# Nanobody side chains against a bacterial DUF6883 domain

The target was a bacterial DUF6883 domain-containing protein.

Target sequence: MPNASEAEVPEAKIVRYLLNPNHRSGKSKAQFFLRHGFRSEEWAKLATALLQHASENEVTRREPTPLGERFVIDGLIALADGSTAMLRVVWFIETGETIARLATAYPVRSKRTTQ

Starting nanobody, numbered sequentially like the target: EVQLVESGGGQVETGGSLRLSCQASGSDFEEYDMAWFRQRPGKEREFVATIRAFDGRATYGSSVKGRFTISRDNAKSTVYLQMNSLKPEDTAVYYCYALSDEDESWGQGTQVTVSS

The predicted pose of the binder on its target:
Amino acid sequence: MPNASEAEVPEAKIVRYLLNPNHRSGKSKAQFFLRHGFRSEEWAKLATALLQHASENEVTRREPTPLGERFVIDGLIALADGSTAMLRVVWFIETGETIARLATAYPVRSKRTTQ
Amino acid sequence: EVQLVESGGGQVETGGSLRLSCQASGSDFEEYDMAWFRQRPGKEREFVATIRAFDGRATYGSSVKGRFTISRDNAKSTVYLQMNSLKPEDTAVYYCYALSDEDESWGQGTQVTVSS
């Protein structure tokens, strides 16, 4: 992912979406992170974990859109309770920008390996 | 899948104003980046303005910056395009566009005609 070390994680994306159990579409994502020890009062812990995930893993795929490009990264993450999960994190770079911002994150199952 | 309905198009004189509306249904509106695109006669569809999910940051195409204002009302699931100081080159079909991490959708478009 271009400029991964400078990627942005907006506080609102964490607090109002990924750690908000009352968000209509993000409820199950929020339940996952909250269950694994992340808390809104310490939103920066999740932000740091997602940035580390982006720095340690390769882009799985790129997806163009009319507003920019998505970067999908699948990889293991250490959760706040000490457990480990396979996490899909999606980043977005707007057309004309160079810095990615967090779009979403959620657990996925490890894919079956095909050779 | 989100459905989008545009309104507010029509005919206006050079220098006039119009306000376009786009109402979304069928999903959580606040998670969508919302945008307006337009297709001028004989040209490809082009970006006009976008307003981000959550923080509401707006970005504009260079030809409309300073004249057009995009805004959103999450309680009404609606995005607006206020078009001021209209010029004949603004004549186009204007399309609403919504993008989230899970889907995207286009409206059917609304015609704006700016007469000399």

Nothing was measured in the laboratory: all structures and effects on binding were predicted by a model.

## CDR2 and the base of CDR3

Once R52Y in CDR2 and Y97V in CDR3 were made, the binder was predicted to grip far more loosely than the starting design, which served as the template. R52 had formed a salt bridge with the target's E94, and Y97 had rested against its P66 and L67. The candidate had no reliable pose, so new contacts could not be read.

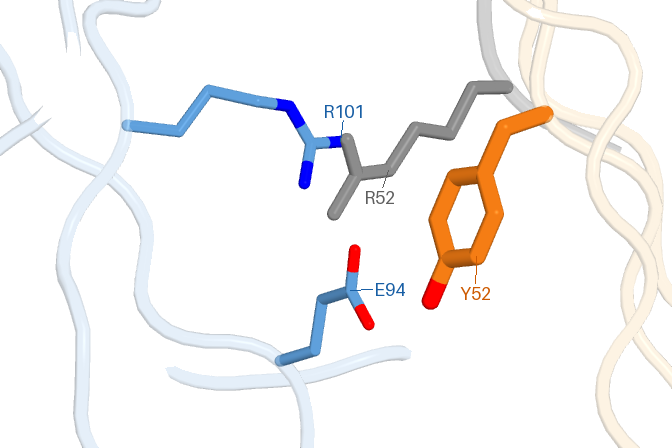
R52Y near target E94 and R101, with the old side chain gray, the new one orange and target residues blue. Throughout, dashed lines are the polar contacts of just the one model drawn; only those that persist from model to model count as bonds in the text.

Adding R52D alone weakened predicted binding. Aspartate might have seemed a good partner for the target's nearby R101, but it made no steady contact. The bridge to target E94 disappeared, as did the one from binder D33 to target R101, suggesting that R52 supported a wider charge network.

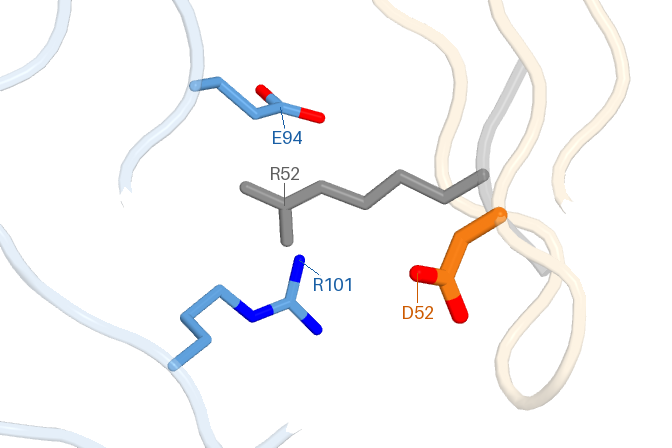
R52D near target E94 and R101.

When E31Q in CDR1 and Y97E were introduced, the modelled complex was much weaker. E31 had hydrogen-bonded to the target's S25, and Y97 had covered its P66 and L67. A charge beside those nonpolar residues was plausibly costly, but no trustworthy pose emerged to confirm this.

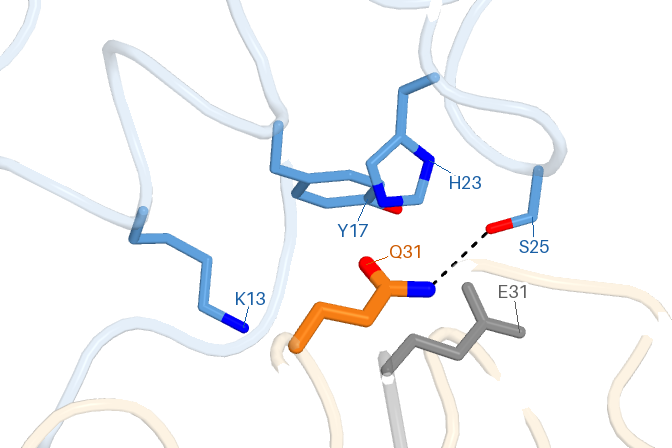
E31Q with target K13, Y17, H23 and S25.

With Y97N and E102G in CDR3, the predicted grip was far looser than the template's. The pair removed both the ring lying on target P66 and L67 and the acid paired with target K29. Again the pose was uncertain, and neither replacement could be blamed alone.

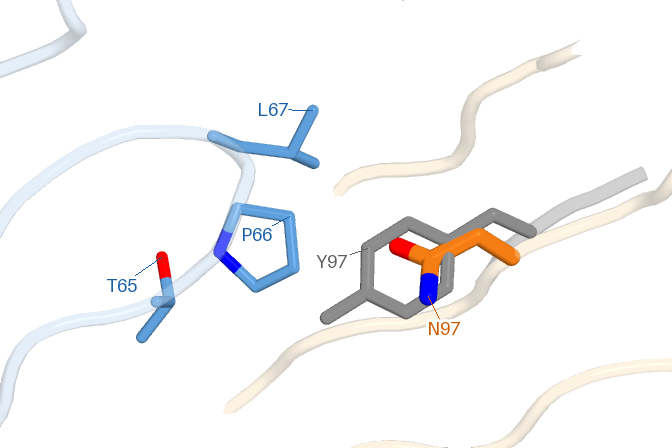
Y97N beside target T65, P66 and L67.

## CDR3 and the neighboring loops

Adding E31D and D101G made predicted binding tighter, and this candidate became the template. The shorter D31 exchanged a hydrogen bond with target S25 for bonding and packing with H23, which binder D28 also reached. D101 had leaned on target T104, whereas G101 hydrogen-bonded through its backbone to target R70, as binder S100 had previously done. Glycine's flexibility may have helped, though its share was not isolated.

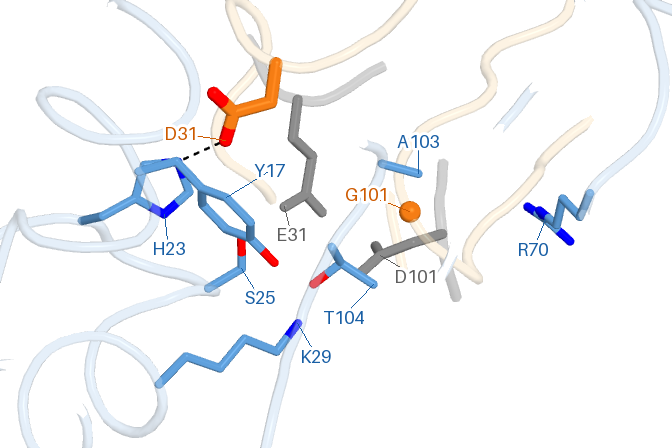
D101G and E31D with target Y17, H23, S25, K29, R70, A103 and T104.

When L99E was introduced in CDR3, the computed complex was about as tight as before, and the template was kept. Like leucine, glutamate lay against the target's T65, L67 and F92, and it added a hydrogen bond to T65. That bond perhaps offset the cost of putting a charge in a largely nonpolar spot.

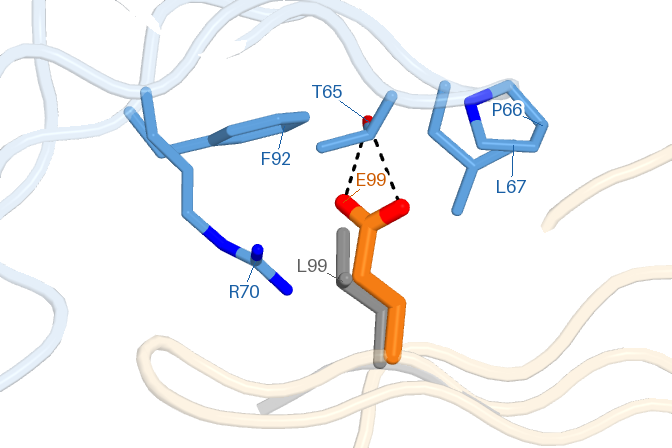
L99E among target T65, P66, L67, R70 and F92.

Once T59W in CDR2 and E104F in CDR3 were made, the binder was predicted to hold on more loosely. T59 had only grazed target E94, and tryptophan merely brushed E94 and E97. F104 gave up glutamate's faint contact with target P66 and R70, while binder D103 lost its backbone bond to R70. Neither ring found a surface to cover.

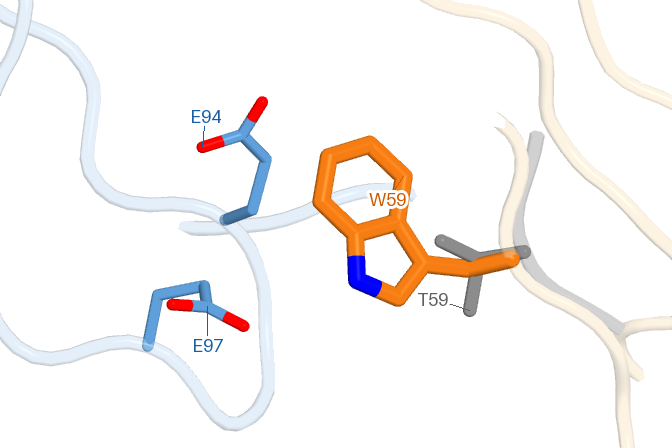
T59W near target E94 and E97.

Adding L99Y and G101L made modelled binding much weaker. Y99 traded contact with target L67 for packing and a hydrogen bond with R70. L101 kept the backbone bond to R70 and reached target A103 and T104. Despite these gains, binder D28 lost its bonds to target H23 and R24, so the added bulk may have shifted the binder.

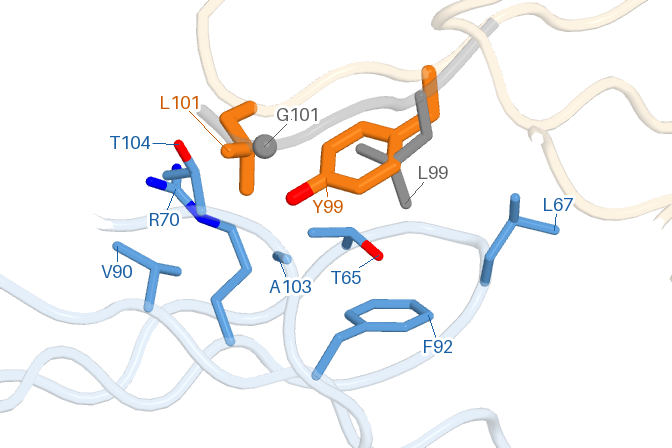
L99Y and G101L with target T65, L67, R70, V90, F92, A103 and T104.

When S100R and D103L were introduced in CDR3, the predicted complex was weaker. S100 had scarcely met target R70, and the long arginine reached S25 instead. L103 lost aspartate's backbone bond to R70, and binder D28 again let go of target H23 and R24. The new bond apparently did not repay those losses.

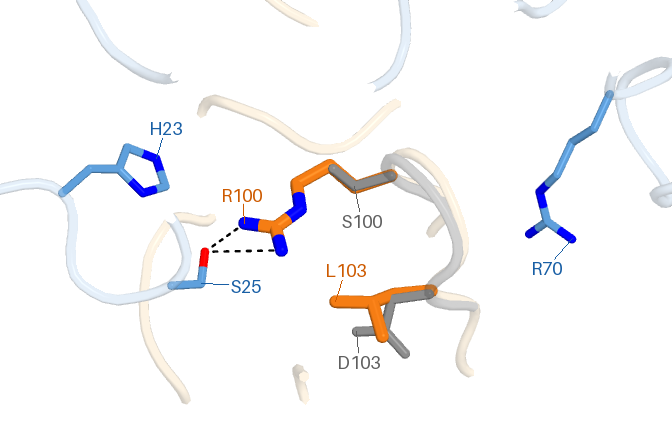
S100R and D103L with target H23, S25 and R70.

With Y97H and L99P, the binder was predicted to grip far less firmly, and it had no dependable pose. Both original residues had lain against target L67, within the patch spanning T65, P66 and F92. Histidine is more polar than tyrosine and proline constrains the backbone, so either could have disturbed that fit.

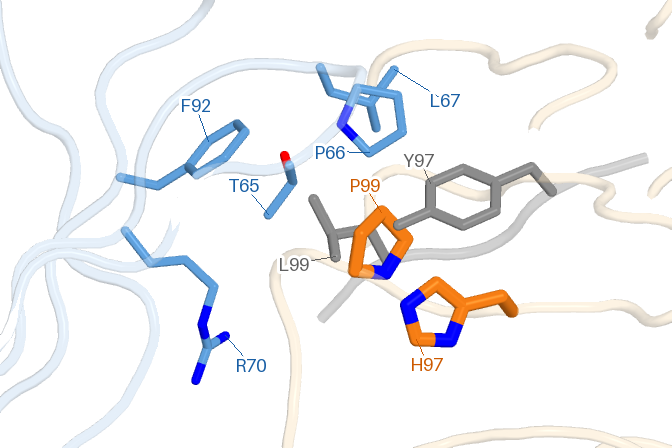
L99P and Y97H with target T65, P66, L67, R70 and F92.

Adding D33N in CDR1 together with L99P weakened predicted binding greatly. Neutral N33 lost the salt bridge to target R101 and only skimmed F92 and E94. P99 kept target L67 and F92 and gained a backbone bond to R70, but left T65. Binder D28 moved from target H23 and R24 toward Y17, suggesting a broader rearrangement.

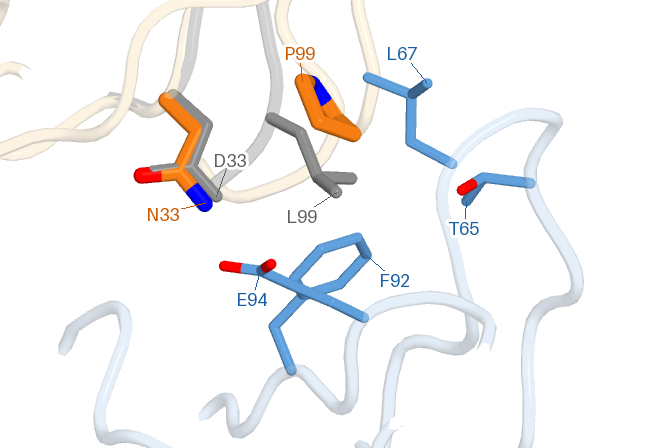
L99P and D33N with target T65, L67, F92 and E94, the old binder superimposed on the new pose.

When S100A and E102I were introduced, the modelled complex was looser. A100 lost serine's marginal contact with target R70. In this template, E102 had paired with target R61 and touched V90 and Y106; isoleucine kept only V90 of these. It gained a backbone bond to R70 while binder D103 lost its own, probably a poor return for a salt bridge.

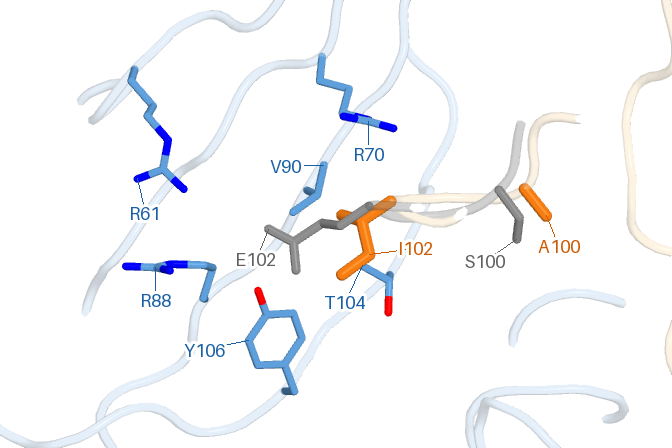
E102I and S100A with target R61, R70, R88, V90, T104 and Y106.

## CDR1 and the tip of CDR3

Once E30D in CDR1 and S100N were made, the binder was predicted to grip more tightly, and both passed into the template. E30 had lacked a steady partner, but D30 bonded to and lay against target H23. N100 turned a glancing contact with target R70 into a backbone hydrogen bond. Binder D31 moved from H23 to the target's K13 and Y17, and binder E102 regained target K29. These salt bridges to lysines plausibly contributed.

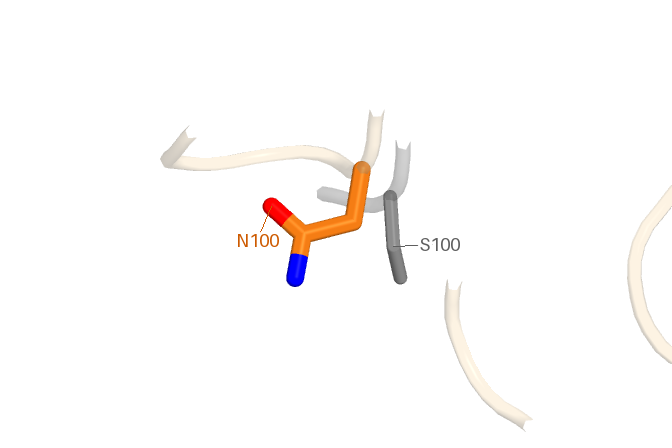
S100N, with no target residue near enough to be drawn.

Adding E102M alone made computed binding weaker. Glutamate had paired with target K29 and rested on T104 and Y106, whereas methionine settled against R70 and V90, with a backbone bond to R70. Binder D31 also lost target K13, although binder D30 gained a bridge to target R16. Nonpolar packing seemed an inadequate substitute for the acid at 102.

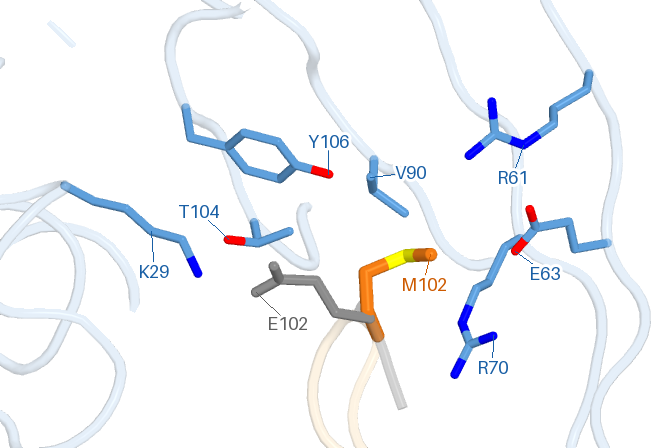
E102M with target K29, R61, E63, R70, V90, T104 and Y106.

When D28G was introduced in CDR1, the predicted complex was tighter, and it became the template. D28 had hydrogen-bonded to and pressed against target S25, while glycine only brushed H23 and S25. The contacts did not explain the gain; greater loop freedom or less crowding of negative charges was possible.

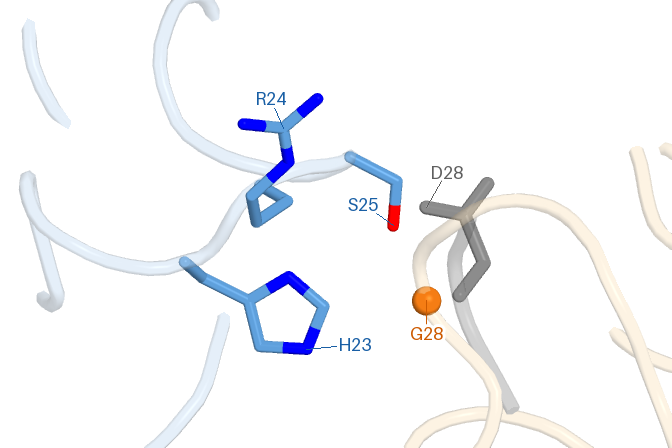
D28G near target H23, R24 and S25.

## CDR2 and the middle of CDR3

With R52N and L99E, the binder was predicted to grip far more loosely. N52 lost the bridge to target E94 and hardly reached R101. E99 bonded to target T65 but left F92, and binder D31 lost target K13 and Y17. Since L99E alone had been neutral in an earlier template, R52N was the likelier cause.

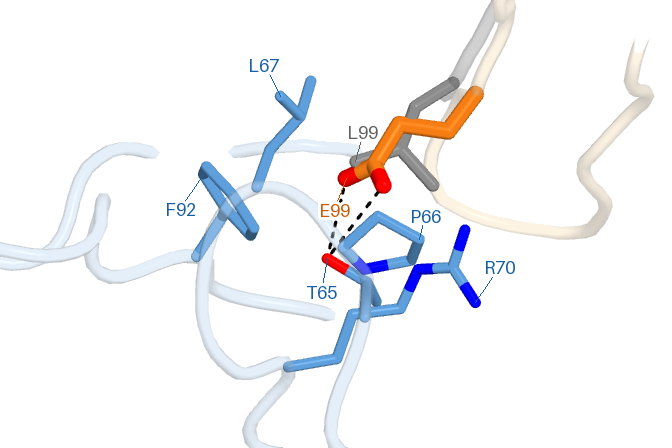
L99E with target T65, P66, L67, R70 and F92.

Adding Y97F and G101D made modelled binding far weaker. F97 preserved tyrosine's packing on target P66 and L67. D101 kept the backbone bond to target R70 and added contact with V90 and T104, but binder D31 lost target K13 and binder E102 lost target Y106. A side chain at 101 may have displaced the loop, though the missing tyrosine hydroxyl could also have mattered.

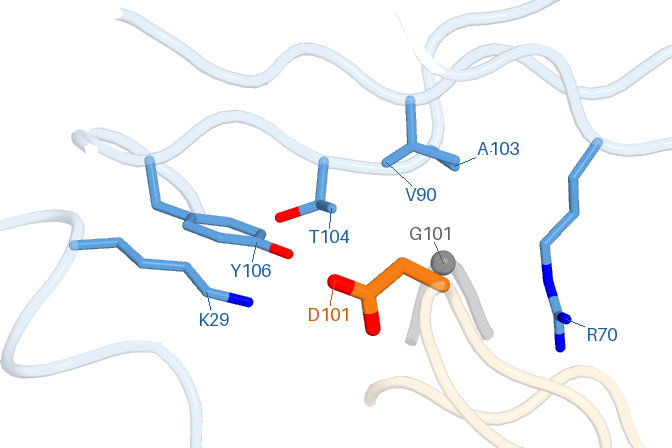
G101D with target K29, R70, V90, A103, T104 and Y106.

When G101S and E102D were introduced, the predicted complex was much looser. S101 exchanged the backbone bond to target R70 for a hydrogen bond to Y17 and packing on A103 and T104. The shorter D102 still paired with target K29 but no longer touched Y106, and binder D31 again lost target K13. Even small side-chain changes here appeared to unsettle CDR1.

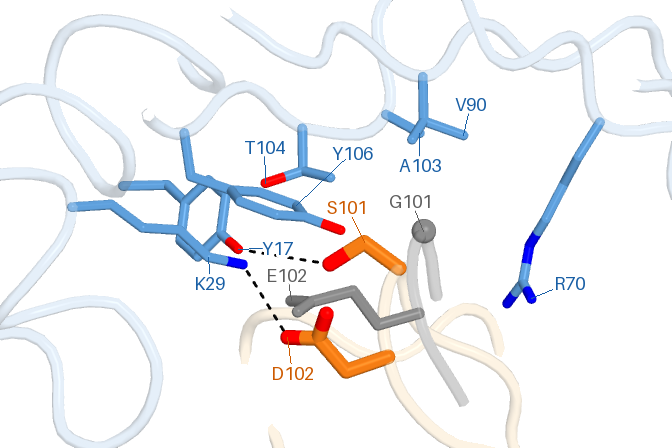
G101S and E102D with target Y17, K29, R70, V90, A103, T104 and Y106.

## The whole interface

The best design carried D28G, E30D, E31D, S100N and D101G. It had a confidently modelled interface and was predicted to bind far better than the start.

Its sequence: EVQLVESGGGQVETGGSLRLSCQASGSGFDDYDMAWFRQRPGKEREFVATIRAFDGRATYGSSVKGRFTISRDNAKSTVYLQMNSLKPEDTAVYYCYALNGEDESWGQGTQVTVSS

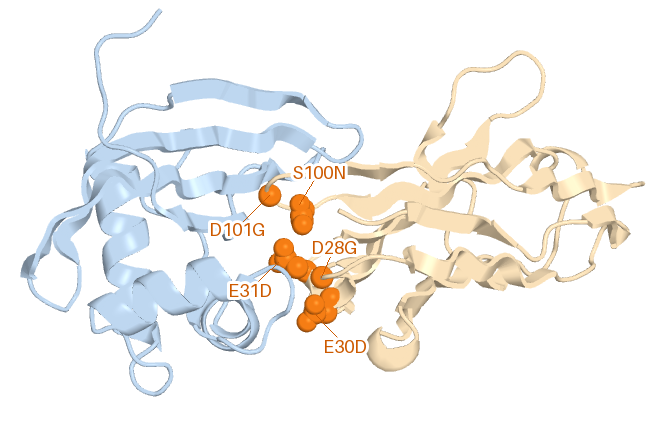
The whole final complex, with the target pale blue, the binder pale orange and side chains differing from the start as orange spheres.

The predictions favored nonpolar cover for the target's P66 and L67, supplied by binder A35, F37, F47, Y97, L99 and W106, with F54 against the target helix around K13 and Y17. Position 99 tolerated glutamate. Every candidate lacking Y97 fared far worse, although each carried another replacement.

Around this packing, the models favored matched charges: binder R52 with target E94, R57 with E97, D33 with R101 and E102 with K29. Single replacements supported keeping R52 and E102 most directly. CDR1 did best with glycine at 28 and short acids at 30 and 31, facing target H23 and K13. CDR3 did best with N100 and G101, which joined D103 in backbone bonding to target R70.

The predictions argued against removing those salt bridges, adding bulk at the margins or placing a side chain at 101, though the last two were seen only in paired replacements. New local contacts often accompanied losses in another loop, so each replacement had to be judged across the whole interface.